The target is an odorant-binding protein from Galerucini.

Target sequence: MNKSIIFAVLCIGVASCYLPESEYGIKLQKLAKESHDECIEQTGTTQAAIERVKQGKFDDDIKIKEYNNCLWIFSKVLNENFELNSEILKEILPEKIKDVQLKALMDCQEEIKGTAGADQSLVNKTYSLSECVCNKNPKTWIFF

Starting minibinder sequence: NIKEDFVEPVSKIFFEILKYFYEQGDSELYMETTFAFYDFLELFFDEEKAVELVDELLEKVNQ

Predicted starting complex, target first:
């Protein structure tokens, strides 16, 4: 069997890491539960679709994109003007990953602002933001 | 306070339950158990202390 093929398969497997919910800490865990329950109700997305985004698979599906946007807005981490709330982020992010995740968020917000068209919807901007953050640091990826 | 005398033994019980669900990969019951432990601690402590104690226990479970 070709060593290049084996190597590519192993690299794909490693790329699907994320921060487990057990490492969120109680504040983020409570917010995640509340936001998850509300945003499932609002959008009707499925657990299978949520799991795919947790694994870094960002499908072009309106329900999961609306669910993702709902999470950002309902948690108040982001407002409707695409502005991060750094005070909420500092309060809810686990100390172990806080600095790394804050940097990823701010870098990605700047990148999206610089490349997004004026007409791009908030739903699309927040989905691009989530994908950017996930790709920056897969091990600290938080999706609920 | 009699209820405060229960904090340590109840915390040990919650630790074992959380460790079990963590090892089984039962995220839903793990999270519900965590919330139940937090609610228990709020009977004796303010929010800030209850958060601290829950997070200390979760750190031990994750080791």
């Amino acid at each position: 069997m070709n060593k290049s093929i084996i190597f590519a398969v192993l690299c794909i497997g490693v790329a699907s890491c994320y921060l487990p919910e057990s490492e969120y800490g109680i504040k983020l865990q409570k917010l995640a539960k509340e936001s998850h329950d509300e945003c499932i109700e609002q959008t009707g997305t499925t657990q299978a679709a949520i799991e795919r985004v947790k694994q870094g698979k960002f499908d072009d599906d309106i329900k999961i994109k609306e669910y993702n946007n709902c999470l950002w807005i309902f948690s108040k981490v982001l407002n409707e003007n695409f502005e991060l709330n750094s005070e909420i982020l500092k309060e809810i992010l686990p100390e172990k990953i806080k600095d790394v995740q804050l940097k990823a968020l701010m870098d990605c917000q700047e990148e999206i602002k610089g490349t997004a068209g004026a007409d791009q919807s908030l739903v699309n901007k927040t989905y691009s933001l989530s994908e950017c953050v996930c790709n920056k640091n897969p091990k600290t990826w938080i999706f609920f | 306070n009699i209820k405060e005398d229960f904090v340590e033994p109840v915390s040990k019980i919650f630790f074992e339950i959380l460790k079990y669900f963590y090892e089984q990969g039962d995220s839903e019951l793990y999270m519900e158990t965590t919330f139940a432990f937090y609610d228990f601690l709020e009977l004796f402590f303010d929010e800030e202390k209850a958060v601290e104690l829950v997070d200390e226990l979760l750190e031990k479970v994750n080791q």

All structures and outcomes described here come from computational prediction, not measurement, and real binding may differ.

The first mutant, D55E, has weaker predicted binding than the starting design. D55, in the binder's third helix, forms a hydrogen bond to the backbone of target I26. Glutamate keeps the charge but is one methylene group longer, which may place its carboxylate poorly against the backbone. The mutant cannot be positioned reliably on the target, so its contacts are unknown. The starting sequence remains the working design.

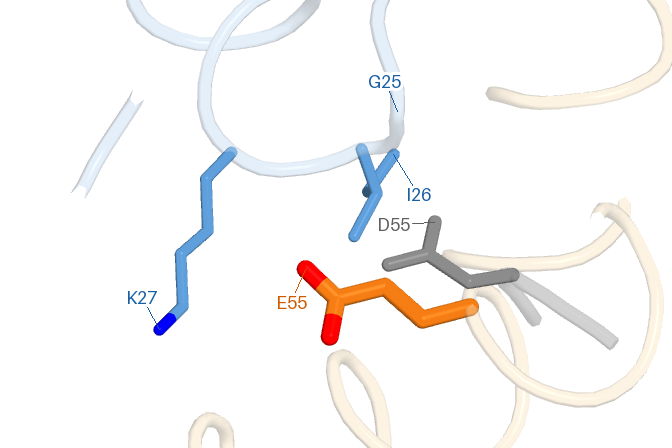
D55E is shown near target G25, I26 and K27, with the old side chain in gray, the new one in orange and target residues in blue. Throughout, dashed lines are the polar contacts of just the one model drawn; only those that persist from model to model count as bonds in the text.

Y22K+Y38V+N62Q also weakens predicted binding. The mutations fall one in each binder helix. Originally, Y22 rests against target S22, Y38 lies against target I26 and K30, and N62 hydrogen-bonds to both the side chain and backbone of S22. Losing two aromatic rings and lengthening an amide could disturb all of these contacts, but the mutant's placement is uncertain and no single mutation can be blamed. None is kept.

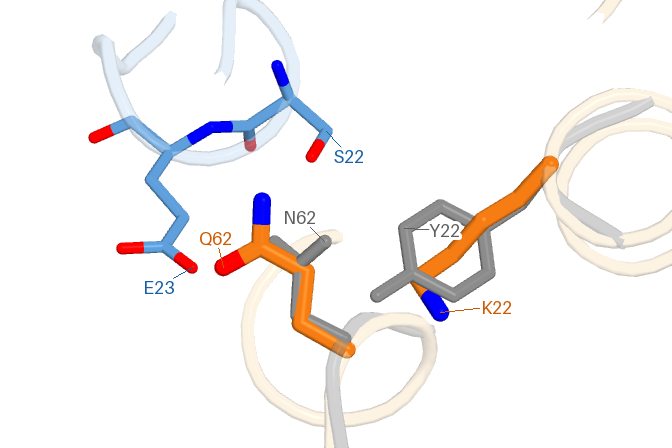
N62Q and Y22K are shown near target S22 and E23, with the mutant laid onto the earlier design's pose.

With L58Q, predicted binding becomes much stronger. The leucine, in the binder's third helix, only grazes target I26 and Q29, whereas the glutamine forms a hydrogen bond to Q29. An amide can both donate and accept hydrogen bonds, so it plausibly suits this polar neighbor better than a hydrocarbon side chain does. The gain comes even though binder Y38 loses contact with target I26. This mutant becomes the working design.

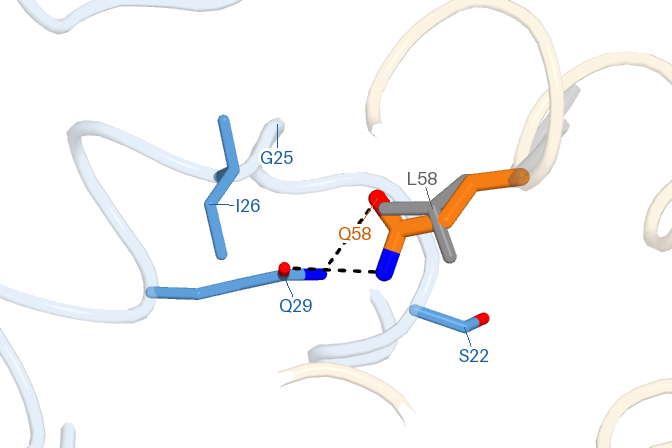
L58Q is shown with target S22, G25, I26 and Q29.

F35Y makes predicted binding much weaker than that of the new working design. F35, in the binder's second helix, lies against target I26, Q29, K30 and K33, where its ring can cover the nonpolar portions of several side chains. Tyrosine adds only a hydroxyl, which may be awkward to accommodate without shifting the ring. No dependable arrangement of the complex emerges to test that idea, and F35 is retained.

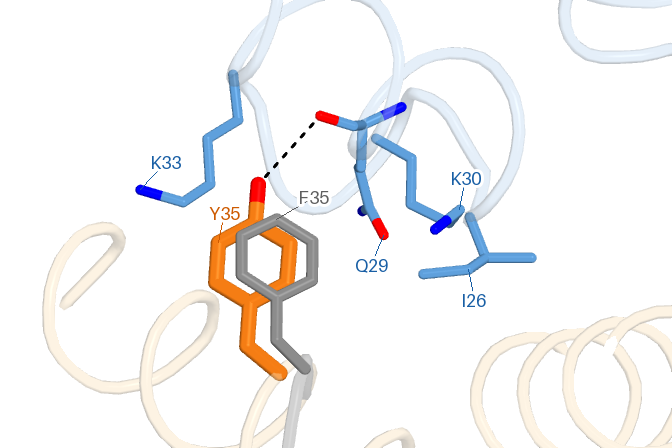
F35Y is shown with target I26, Q29, K30 and K33.

Predicted binding also falls sharply for Y22W+Y30L+Y38F. On the binder, W22 preserves the tyrosine's contact with target S22, and F38 touches target I26 as well as K30. L30, however, loses the contact that Y30 makes with S22. Elsewhere, binder M31 separates from target Q29 while binder E47 meets target K27. The losses at positions 30 and 31 may outweigh the gains, although the three mutations cannot be judged separately. The working design is unchanged.

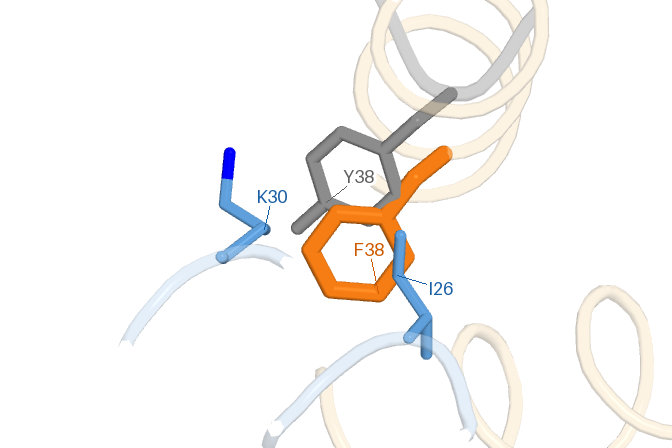
Y38F is shown with target I26 and K30.

D55E, now tested in the presence of Q58, gives much weaker predicted binding. The aspartate it replaces still hydrogen-bonds to the backbone of target I26, and the glutamate mutant again has no trustworthy placement. Two backgrounds thus agree in favoring the shorter acid, which suggests that side-chain length matters here even when charge is conserved. D55 stays.

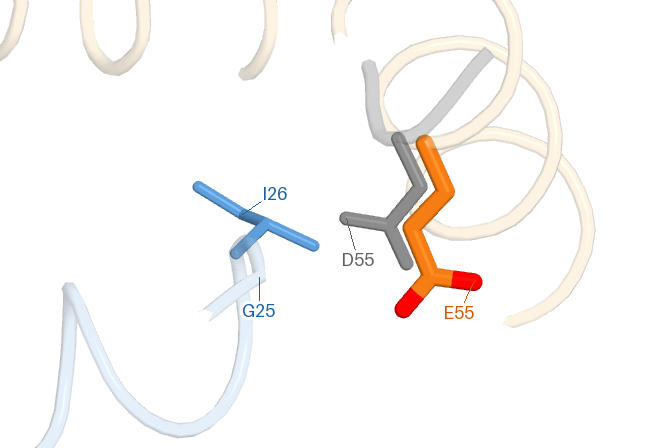
D55E is shown with target G25 and I26.

The E59N mutant is predicted to bind more weakly. Neither residue at this position in the binder's third helix makes a consistent contact with the target, so the contacts do not explain the result. Asparagine favors helices less than glutamate does, and the mutation removes a charge, so an indirect effect is possible. It is not carried forward.

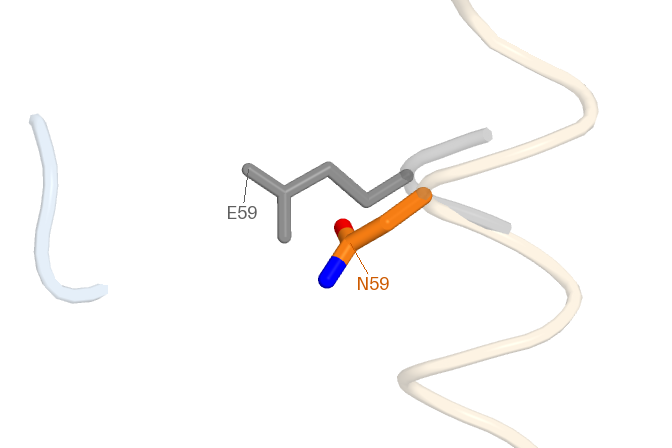
E59N is shown with no target residue close enough to be drawn.

Y30D causes a large drop in predicted binding. Y30, in the binder's second helix, sets its ring against target S22. Aspartate is much shorter, is charged and offers little nonpolar surface, so it probably cannot stand in for the ring. The mutant's position on the target is too uncertain to show its contacts, and the tyrosine is kept.

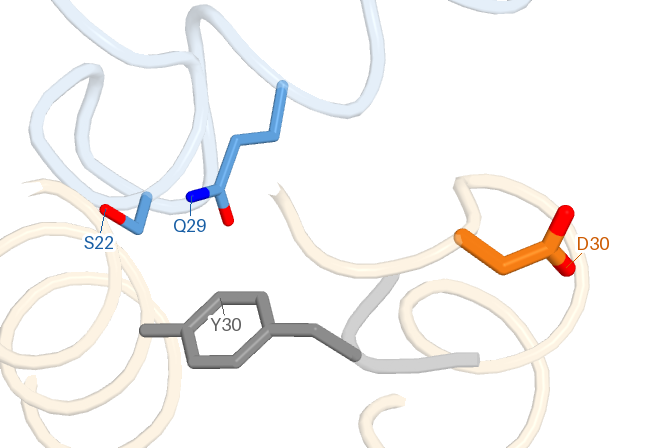
Y30D is shown near target S22 and Q29, with the mutant laid onto the earlier design's pose.

For Y38I+V51I+D55E, predicted binding is again much weaker. In the working design, binder Y38 contacts target K30, V51 contacts target I26 and K27, and D55 bonds to the I26 backbone. The mutant yields no reliable model of the interface. Because D55E is already unfavorable alone, it could account for the decline, and little can be concluded about either isoleucine. All three mutations are set aside.

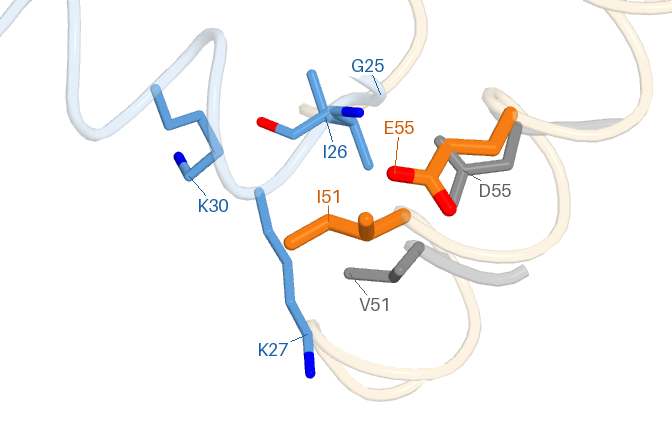
V51I and D55E are shown near target G25, I26, K27 and K30, with the mutant laid onto the earlier design's pose.

Y30H+F35Y+N62T likewise lowers predicted binding greatly. It alters both binder Y30 and N62, which engage target S22, along with the F35 ring that spans target I26 to K33. The new contacts cannot be established with confidence. F35Y is very costly on its own in this background, so the separate effects of histidine and threonine remain unresolved. The working design stands.

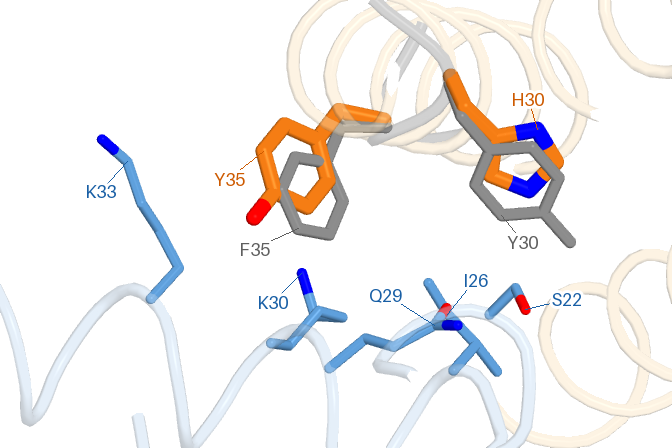
F35Y and Y30H are shown near target S22, I26, Q29, K30 and K33, with the mutant laid onto the earlier design's pose.

Y22A+M31R+F35N gives far weaker predicted binding and is not kept. Binder A22 no longer reaches target S22. Where binder M31 touches target E21 and Q29, R31 forms a salt bridge with E21 and contacts target A32, K33 and F144, but also approaches the positive charge of target K54. Binder N35 hydrogen-bonds to the Q29 backbone and still touches K30 and K33, though not I26. Binder S27 and Y30 gain contacts with E21, and S27 bonds to K54, while binder V51 leaves target K27. The new polar interactions apparently do not compensate for the two lost rings and the possible charge repulsion.

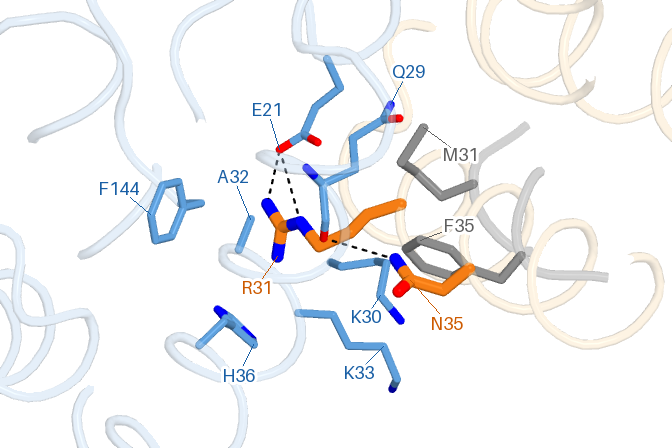
M31R and F35N are shown with target E21, Q29, K30, A32, K33, H36 and F144.

Predicted binding is much weaker with Q58T. Threonine at this binder position loses the hydrogen bond to target Q29 and makes no other lasting contact. Binder T34 bonds to Q29 instead, Y38 regains target I26 and N62 gains a bond to target S22, but these do not offset the loss. Together with the leucine result, this suggests that position 58 needs both polarity and reach. Q58 is retained.

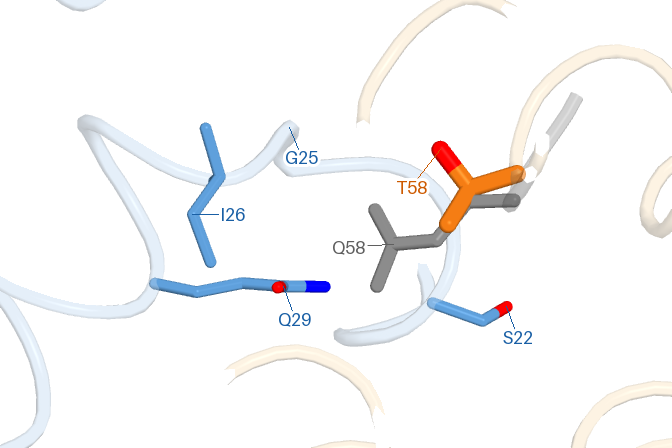
Q58T is shown with target S22, G25, I26 and Q29.

F35L weakens predicted binding. The binder's leucine keeps contact with target Q29, K30 and K33 but not I26. Binder D55 and N62 also lose their hydrogen bonds to the target backbone, while binder S27 meets target P20 and E21, and binder E28 comes near the like-charged E21. These scattered changes suggest that the phenylalanine helps set how the whole binder sits. It stays in the working design.

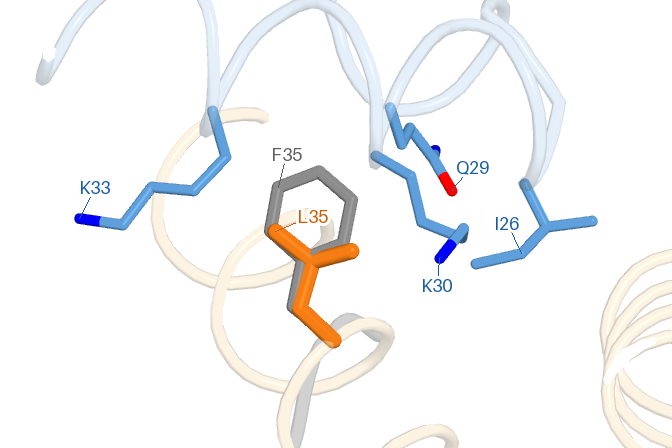
F35L is shown with target I26, Q29, K30 and K33, with the old binder laid onto the new pose.

With Y30S, the design is predicted to bind much more weakly. The small serine loses contact with target S22, and so does binder Y22, although binder Y38 regains target I26. The two tyrosines beside S22 may therefore support each other. Every mutant lacking Y30 has fared much worse, consistent with a need for its large ring, and it is retained.

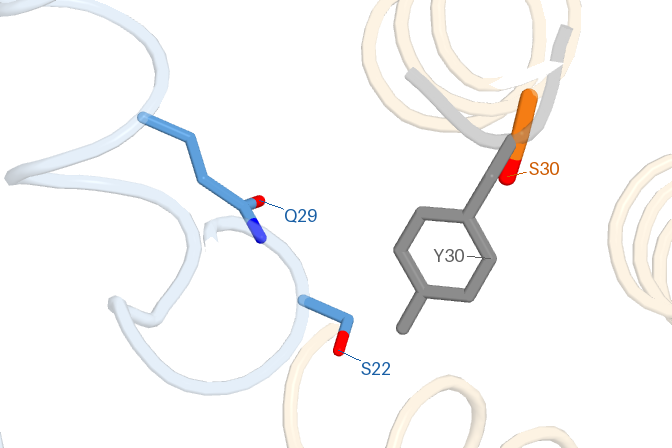
Y30S is shown with target S22 and Q29.

S27E+V51I+K60E produces stronger predicted binding and becomes the working design. Binder I51 keeps the valine's contacts with target I26 and K27 and extends to K30, plausibly through its extra carbon. Binder S27 only brushes target E21, whereas E27 rests against target P20, at the possible cost of repulsion from E21. Position 60 makes no steady contact with either side chain. Binder Y22 gains a hydrogen bond to target E23, while F35 loses its contact with I26 and D55 its bond to the I26 backbone. That bond is thus dispensable in this setting. The improvement belongs to the three mutations together.

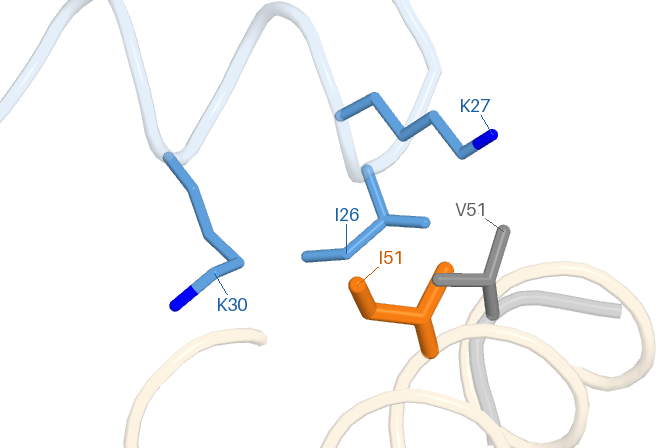
V51I is shown with target I26, K27 and K30.

Against this working design, F35Y+E42K+N62K shows weaker predicted binding. Binder Y35 hydrogen-bonds to target E21 and the Q29 backbone and still touches K33, but gives up the phenylalanine's snug contacts with Q29 and K30. Binder K62 keeps the bond to the target S22 backbone and adds a salt bridge with E23, while position 42 stays out of contact. Elsewhere, binder E27 meets S22, D55 touches target I26, and Q58 bonds to the I26 backbone. The decline despite these additions agrees with the earlier F35Y results, though the lysines may contribute. The mutations are not adopted.

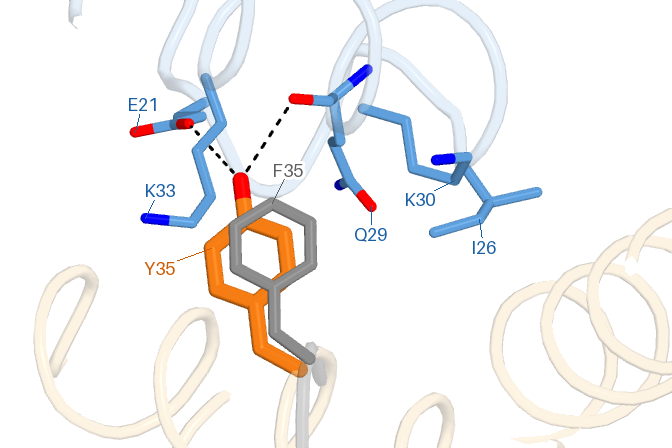
F35Y is shown with target E21, I26, Q29, K30 and K33.

The best design overall is therefore L58Q+S27E+V51I+K60E, with a confidently modelled interface and much stronger predicted binding than the starting design.

Final sequence: NIKEDFVEPVSKIFFEILKYFYEQGDEELYMETTFAFYDFLELFFDEEKAIELVDELQEEVNQ

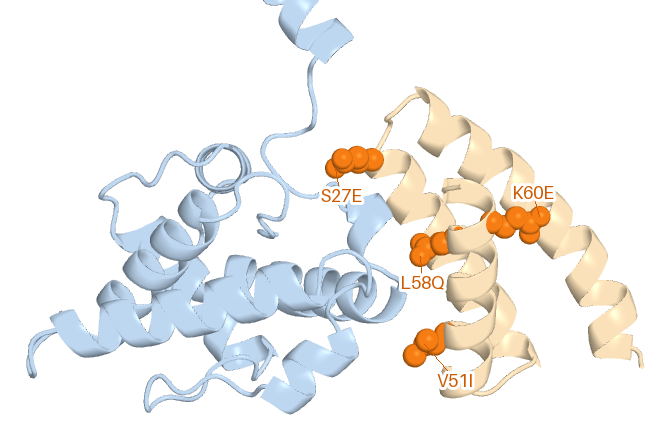
The final complex is shown with the target in pale blue, the binder in pale orange and the side chains that differ from the start as orange spheres.

The predictions favor a binder that covers the target from P20 to K33 with aromatic and aliphatic side chains, supported by a few well-placed hydrogen bonds. The clearest preferences, each tested by single mutations, are for binder Q58 reaching target Q29, F35 lying across target Q29, K30 and K33, and Y30 resting against target S22. Around these, binder Y22 and N62 engage S22, with Y22 also bonding to E23, while M31 covers target E21 and Q29 and Y38 meets K30. The branched nonpolar side chains of binder I51 and V54 cover target I26. Evidence for these surrounding positions is less direct, and I51, E27 and E60 are favored only as a group.

The predictions argue against shrinking binder position 30 or 35, adding a hydroxyl to F35, lengthening D55, placing leucine or threonine at 58, and replacing E59 with asparagine. They also caution against judging a mutant by its new salt bridges or hydrogen bonds alone, since both mutants that gain a salt bridge while replacing F35 are predicted to bind more weakly.